Interviewer: An isoleucine on a helix of TusB, a sulfurtransferase complex subunit from Nitrincola, sits ringed by the side chains of a nanobody.

The target, TusB, is: MTTLHTLNQAPSNVNLMQSCVGSLQPDDTLLLIEDGVYWLLNTHRAKLPAALKIKALRLDAQARGLTPLVSEVDLIEMDEFINLSVLHNKIVSWF

The starting nanobody is: QVQLQESGGGLVQAGGSLRLSCAASGRTFRIYFVGWFRQAPGTEREFVAAIMWLDGNTYYADSVKGRFTISIDKAKNTVYLQMNSLKPEDTAVYYCAALAYEGENEMKAYWGQGTQVTVSS

Backbone model:
């Protein structure tokens, strides 16, 4: 069993991200939503483990103008979120 | 706990229609979404369609857009997949799955047992 973690707060809330990362297991996925997508900017992403599986909702990144600044392979649509949710079987929200 | 039971599968000719049902029971007020997935022999299970339990927003795989419609009857706790213009490529076991709240910040996936859809040419 693996867990999909969602996190919605910007890098100004470092403690929330630290708690989330501390709870991750090897095959877990971190999905950034809303303001959490700012963590994918290079300066913020560099503070996180390099091997961390990170995704972000494309709509949230687009709404914040981040699409040209982040890797396309990290962006997902809502249908992929739905698929990940059932693949992992368990979802934990960090807010 | 949420339990799901699919029904409505069967054999249909290409171009035909079929309606699948997913009856939910248990703590259904905790459901976040219900979706349909399918798996043909020798392939990975793939997303088909989903509906958000509360607001009714729907999502579809590109391969079924315009042909399939997902809907919900909350009074019966049942989600429907209307499949029109069926193709042999739609042949698969169709599973419903629900994502439901289990605690303050946790959700869990629940799966039905599947119903066979066979589309003959």
């Amino acid at each position: 069993m693996t867990t999909l973690h969602t996190l919605n707060q910007a890098p100004s809330n470092v403690n929330l991200m630290q708690s989330c990362v501390g709870s991750l297991q090897p095959d877990d996925t971190l999905l950034l939503i809303e303001d959490g997508v700012y963590w994918l900017l290079n300066t913020h992403r560099a503070k996180l483990p390099a091997a961390l599986k990170i995704k972000a909702l494309r709509l949230d990144a687009q709404a914040r103008g981040l699409t040209p600044l982040v890797s396309e392979v990290d962006l997902i649509e809502m249908d992929e979120f739905i698929n990940l949710s059932v693949l992992h079987n368990k979802i934990v929200s960090w807010f | 706990q949420v339990q799901l039971q699919e029904s409505g599968g069967g054999l249909v000719q290409a171009g035909g229609s079929l309606r699948l049902s997913c009856a939910a029971s248990g703590r259904t007020f905790r459901i976040y979404f219900v979706g349909w997935f399918r798996q043909a022999p020798g392939t990975e299970r793939e997303f088909v369609a989903a509906i958000m339990w509360l607001d009714g927003n729907t999502y579809y795989a590109d391969s079924v857009k315009g042909r399939f419609t997902i809907s919900i009857d909350k009074a019966k706790n049942t989600v429907y997949l209307q499949m029109n213009s069926l193709k042999p490529e739609d042949t698969a076991v169709y599973y419903c799955a629900a994502l439901a709240y289990e605690g303050e910040n946790e959700m869990k996936a629940y799966w039905g047992q599947g119903t066979q859809v066979t589309v003959s040419s």

How do they meet?

Designer: That isoleucine is the target's I82. The binder covers it and its helix neighbours M78, F81, S85 and V86, while CDR3 pairs backbone to backbone with the target strand at I91 and S93. Numbering is sequential along each chain, with no antibody scheme. All structures and outcomes here are predictions, and experiments might show something different.

Interviewer: If Y32F goes into the binder, is the complex more or less stable?

Designer: More stable, by prediction, so this mutant becomes the incumbent. The CDR1 tyrosine rests against the target's F81, whereas phenylalanine only grazes it. Shedding the hydroxyl may suit a nonpolar neighbour, but the contacts don't explain the gain.

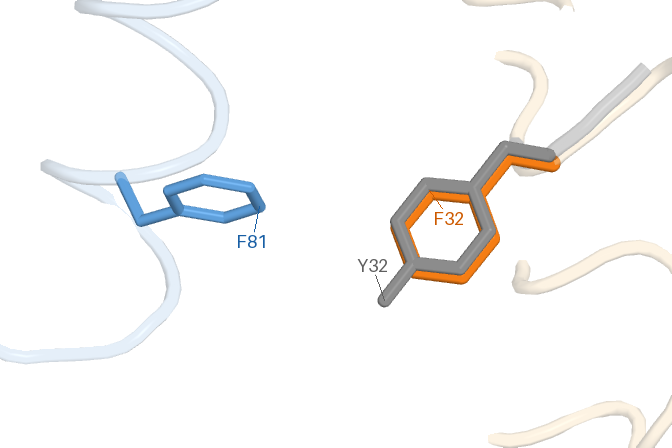
Y32F beside the target's F81, with the old side chain gray, the new one orange and target residues blue. Dashes in these pictures mark polar contacts in a single prediction; the discussion ignores those that don't recur across predictions.

Interviewer: Would A109R be a gain or a loss for binding?

Designer: A large predicted loss. This CDR3 alanine lies against the target's V86 and N89, with a backbone hydrogen bond to N89. Arginine bonds to the backbone of V86 but gives up N89, and the binder's M52 leaves the target's M78. The long side chain probably lacks room.

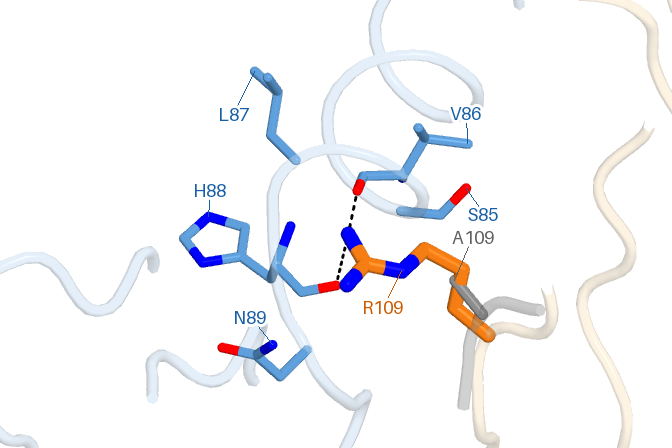
A109R with target residues S85 through N89.

Interviewer: Does A50V weaken binding or strengthen it?

Designer: It is predicted to weaken it. Either residue at this CDR2 position touches the target's I82, but with valine the binder's M52 loses its own contact there. The extra methyl groups may crowd an already snug cluster.

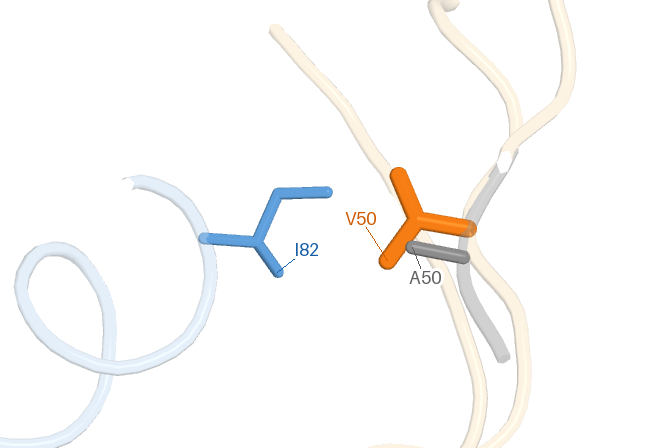
A50V beside the target's I82.

Interviewer: Is the binder improved by Y59Q together with N105L?

Designer: It appears not; computed binding is far worse. In the incumbent, Y59 of CDR2 covers the target's M78 and I82, while N105 of CDR3 bonds to the backbone of S93 and touches F95. The mutant cannot be placed reliably on the target, so there are no new contacts to read, and neither replacement can be singled out.

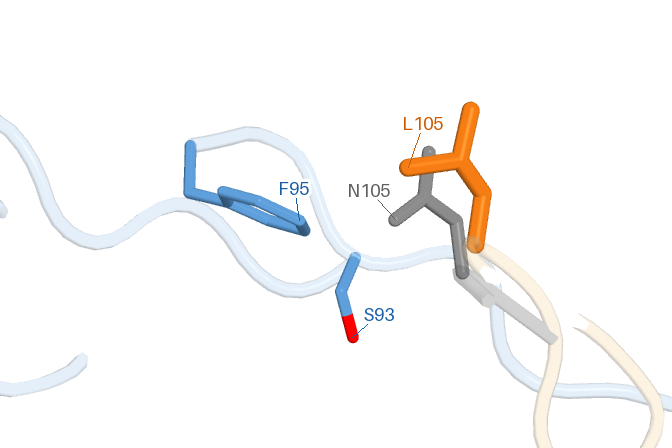
N105L with the target's S93 and F95.

Interviewer: How do F32W and A109Y together affect recognition of the target?

Designer: Predicted recognition suffers badly. Tryptophan makes fuller contact with the target's F81, and tyrosine trades the N89 backbone bond for a hydrogen bond to S85. The binder's F37 gains the target's I82, but A50 and M52 lose it, and F33 comes off V86. Added bulk seems to shift the fit along the helix, though either replacement could be responsible.

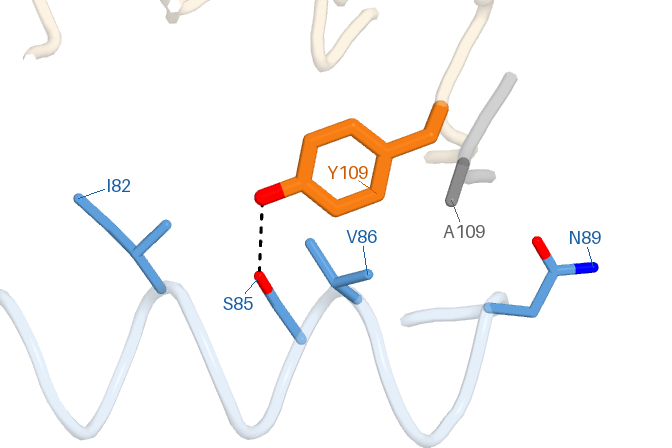
A109Y with the target's I82, S85, V86 and N89.

Interviewer: With N105P, would the complex be more or less stable?

Designer: Far less stable, as modelled. The backbone bond to the target's S93 survives, and the side chain leans on S93 instead of F95. Proline restricts backbone shape and has no amide hydrogen, which may be awkward where CDR3 runs alongside a strand.

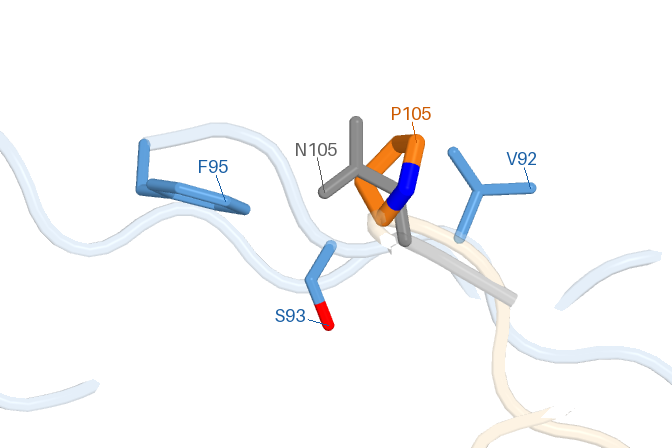
N105P with the target's V92, S93 and F95.

Interviewer: Is A109P a gain or a loss?

Designer: A predicted gain, and it joins F32 in the incumbent. Proline stays against the target's V86 but cannot donate a backbone hydrogen bond, and the one to N89 disappears. The binder's K108 now meets the target's K90, while M52 slips off M78. I infer that a compact ring steadies this part of the loop enough to repay the lost bond.

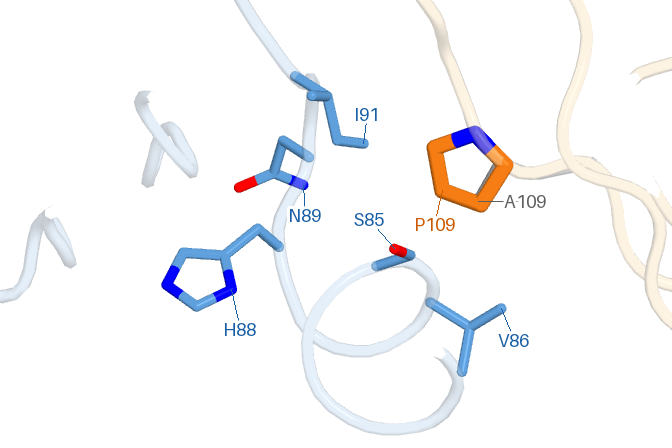
A109P with the target's S85, V86, H88, N89 and I91.

Interviewer: Does E106D strengthen or weaken binding?

Designer: It weakens it in the prediction. In this incumbent, E106 of CDR3 only brushes the target's K90 and I91, as does aspartate, though the binder's N105 loses some contact with S93. A shorter acid may reach less well toward the lysine's positive charge, but the contacts say little.

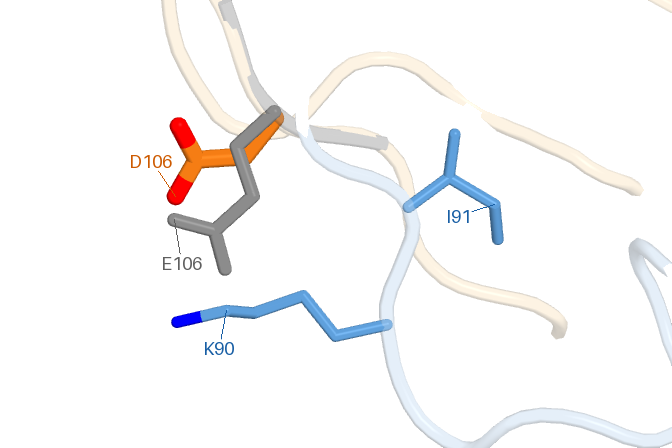
E106D with the target's K90 and I91.

Interviewer: Is the binder improved by M52F with M107R?

Designer: It appears so; predicted binding improves, and both enter the incumbent. In CDR2, phenylalanine spans the target's M78 and I82, where methionine reaches only I82. In CDR3, arginine keeps the backbone bond and side-chain contact with the target's I91 and adds a hydrogen bond to S93. Both look useful, but this mutant cannot divide the credit.

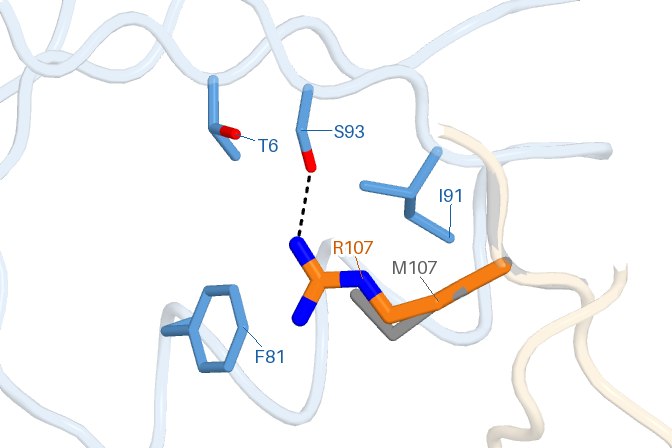
M107R with the target's T6, F81, I91 and S93.

Interviewer: Can you help me understand what N105S does to recognition?

Designer: Modelled recognition looks essentially the same, so the incumbent stays. Serine loses touch with the target's F95 but keeps the backbone bond to S93, suggesting that the F95 contact is worth little.

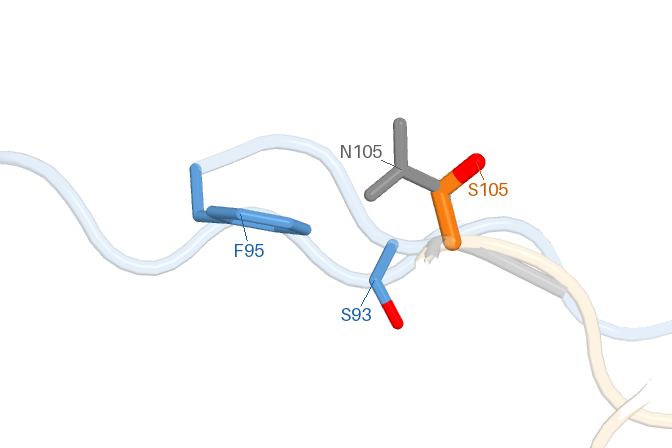
N105S with the target's S93 and F95.

Interviewer: If R107L goes in, is the complex more or less stable?

Designer: Less stable, by prediction. Leucine preserves both the backbone bond and the nonpolar contact with the target's I91, but its side chain cannot hydrogen bond to S93. That suggests arginine's polar tip contributes.

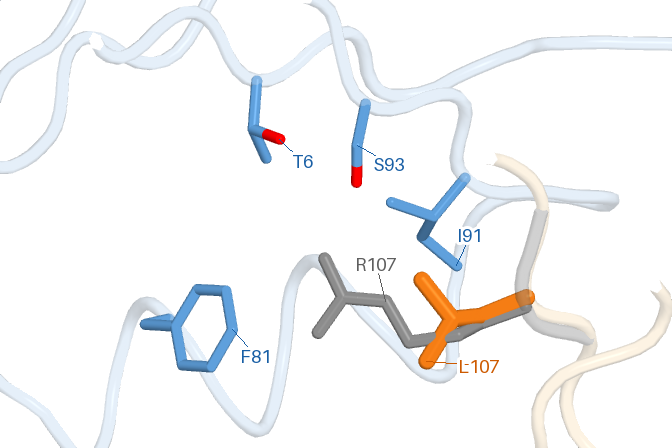
R107L with the target's T6, F81, I91 and S93.

Interviewer: Would E106L be a gain or a loss?

Designer: A large computed loss. In the present incumbent, E106 forms a salt bridge with the target's K90. Leucine lies against I91 instead, and the binder docks differently. Taken with the aspartate mutant, this suggests that both charge and reach matter.

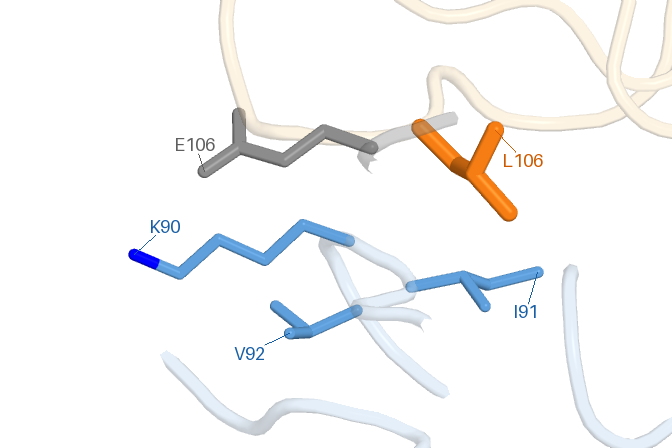
E106L with the target's K90, I91 and V92.

Interviewer: Does N105T weaken binding?

Designer: No, predicted binding looks unaffected, and asparagine stays. Threonine keeps the backbone bond to the target's S93 and the contact with F95, so its branched shape seems to be accommodated.

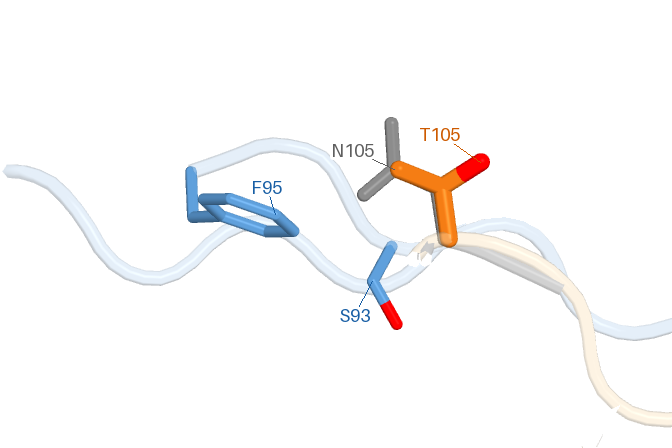
N105T with the target's S93 and F95.

Interviewer: Is the binder improved by N105F?

Designer: It appears not; the prediction hardly changes. Phenylalanine also bonds through its backbone to the target's S93 and touches F95. Bringing the aromatic rings together offers no evident advantage.

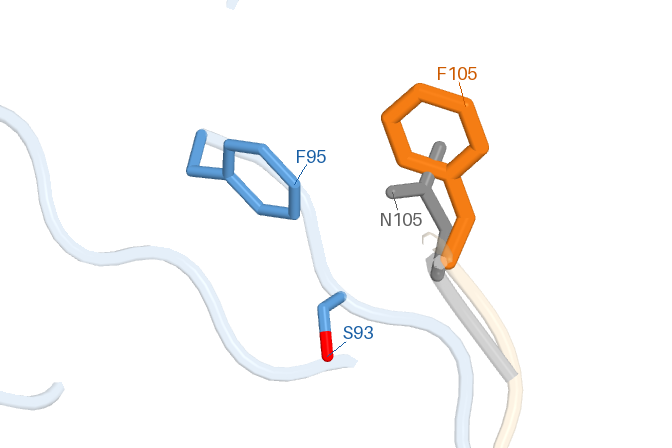
N105F with the target's S93 and F95.

Interviewer: What is the effect of N105A on recognition?

Designer: Essentially none is predicted, so the incumbent keeps N105. Even alanine retains the bond to the target's S93 and the contact with F95. This position seems to work mainly through its backbone.

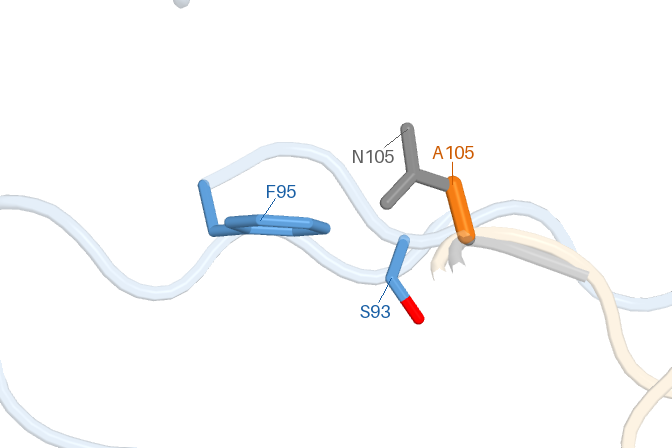
N105A with the target's S93 and F95.

Interviewer: With Y59Q alone, would the complex be more or less stable?

Designer: About equally stable, as modelled, and tyrosine stays. Glutamine covers the target's M78 and I82 too, so the ring seems dispensable. That casts suspicion on N105L in the earlier pair, but the incumbent has since changed and position 105 accepts varied side chains, so that loss remains unexplained.

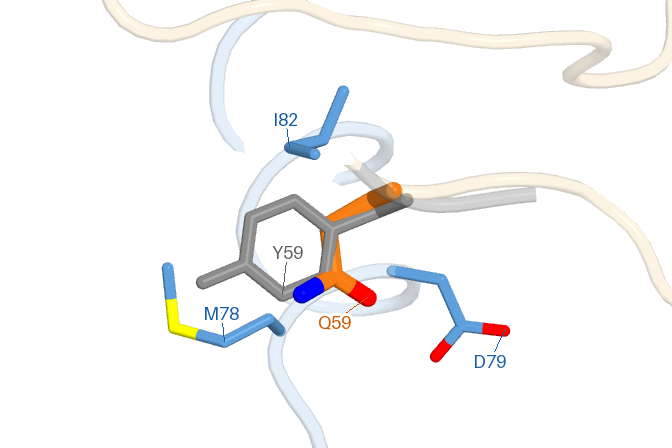
Y59Q with the target's M78, D79 and I82.

Interviewer: Is L99V a gain or a loss for binding?

Designer: A predicted gain, making this mutant the incumbent. Leucine at this CDR3 position touches the target's S85 and I91, and valine only S85. The smaller, branched residue may let the loop settle better, though the contacts alone don't account for it.

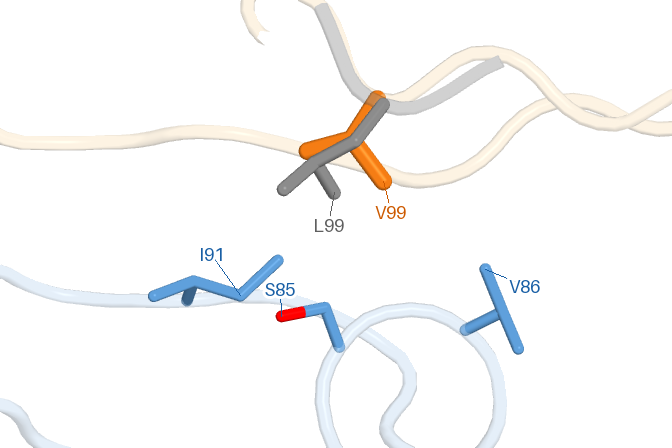
L99V with the target's S85, V86 and I91.

Interviewer: Does P109E weaken binding or strengthen it?

Designer: It weakens it greatly in the prediction. Proline nestles against the target's V86 and N89, whereas glutamate meets I82 and V86 with the binder in a different orientation. As with arginine, a long charged side chain seems ill suited to this close approach to the helix.

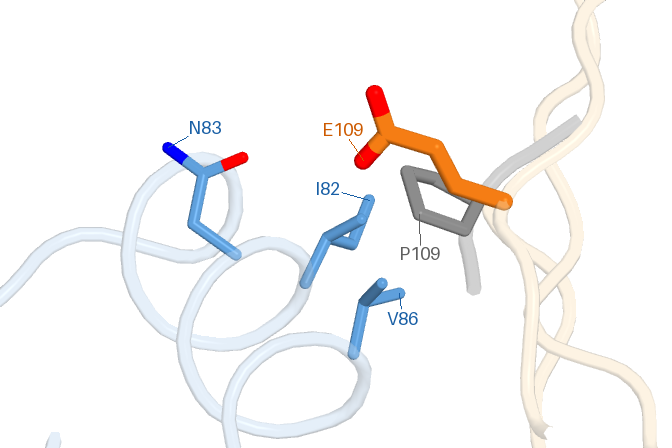
P109E with the target's I82, N83 and V86, the old binder laid onto the new pose.

Interviewer: Is the binder improved by F32R?

Designer: It appears not; computed binding worsens. In this incumbent, F32 sits against the target's F81. Arginine finds no lasting partner, and the binder's neighbouring F33 loses the target's V86. A flexible, charged chain is probably a poor match for the nonpolar ring of F81.

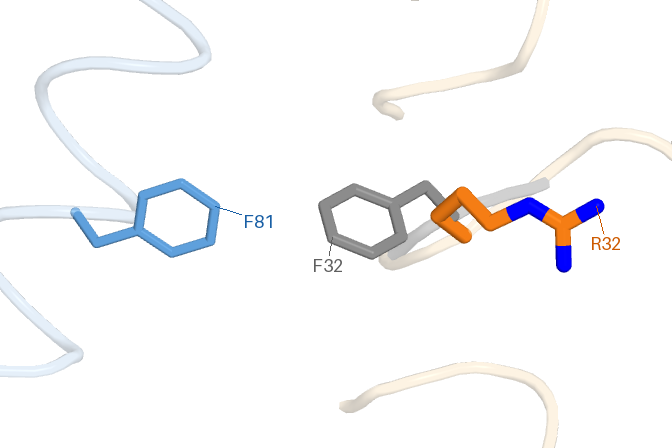
F32R beside the target's F81.

Interviewer: Which design comes out best overall?

Designer: The one carrying Y32F, M52F, L99V, M107R and A109P. It is predicted to bind far better than the starting nanobody, and its interface is modelled with confidence.

Its sequence is: QVQLQESGGGLVQAGGSLRLSCAASGRTFRIFFVGWFRQAPGTEREFVAAIFWLDGNTYYADSVKGRFTISIDKAKNTVYLQMNSLKPEDTAVYYCAAVAYEGENERKPYWGQGTQVTVSS

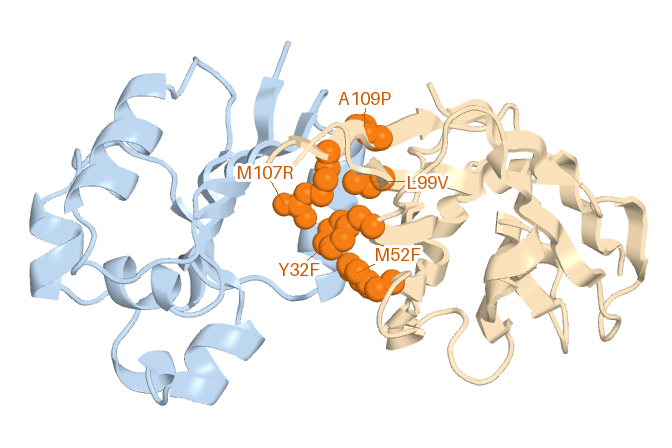
The whole final complex, with the target pale blue, the binder pale orange and side chains that differ from the start as orange spheres.

Interviewer: So what does this target want from a binder?

Designer: On the helix, the predictions favor a close-fitting, largely aromatic surface. The binder's F33, F37, F47 and W111 cover the target's I82 and V86 between them, though no replacement tests them. Phenylalanine is favored at 32, against the target's F81, and F52 spans M78 and I82, although its benefit is seen only together with R107. Among those rings, compact residues do best: alanine at 50, valine at 99 and proline at 109.

Along the strand, the predictions favor backbone pairing from binder positions 105 and 107, a glutamate at 106 that reaches the target's K90, and an arginine at 107 that lies on I91 and bonds to S93. Position 105 allows considerable freedom, and 59 accepts glutamine as well as tyrosine, though Q59 paired with L105 fares badly. The predictions argue against proline at 105, a shorter or nonpolar residue at 106, leucine at 107, arginine at 32, extra bulk at 50, and long charged side chains at 109.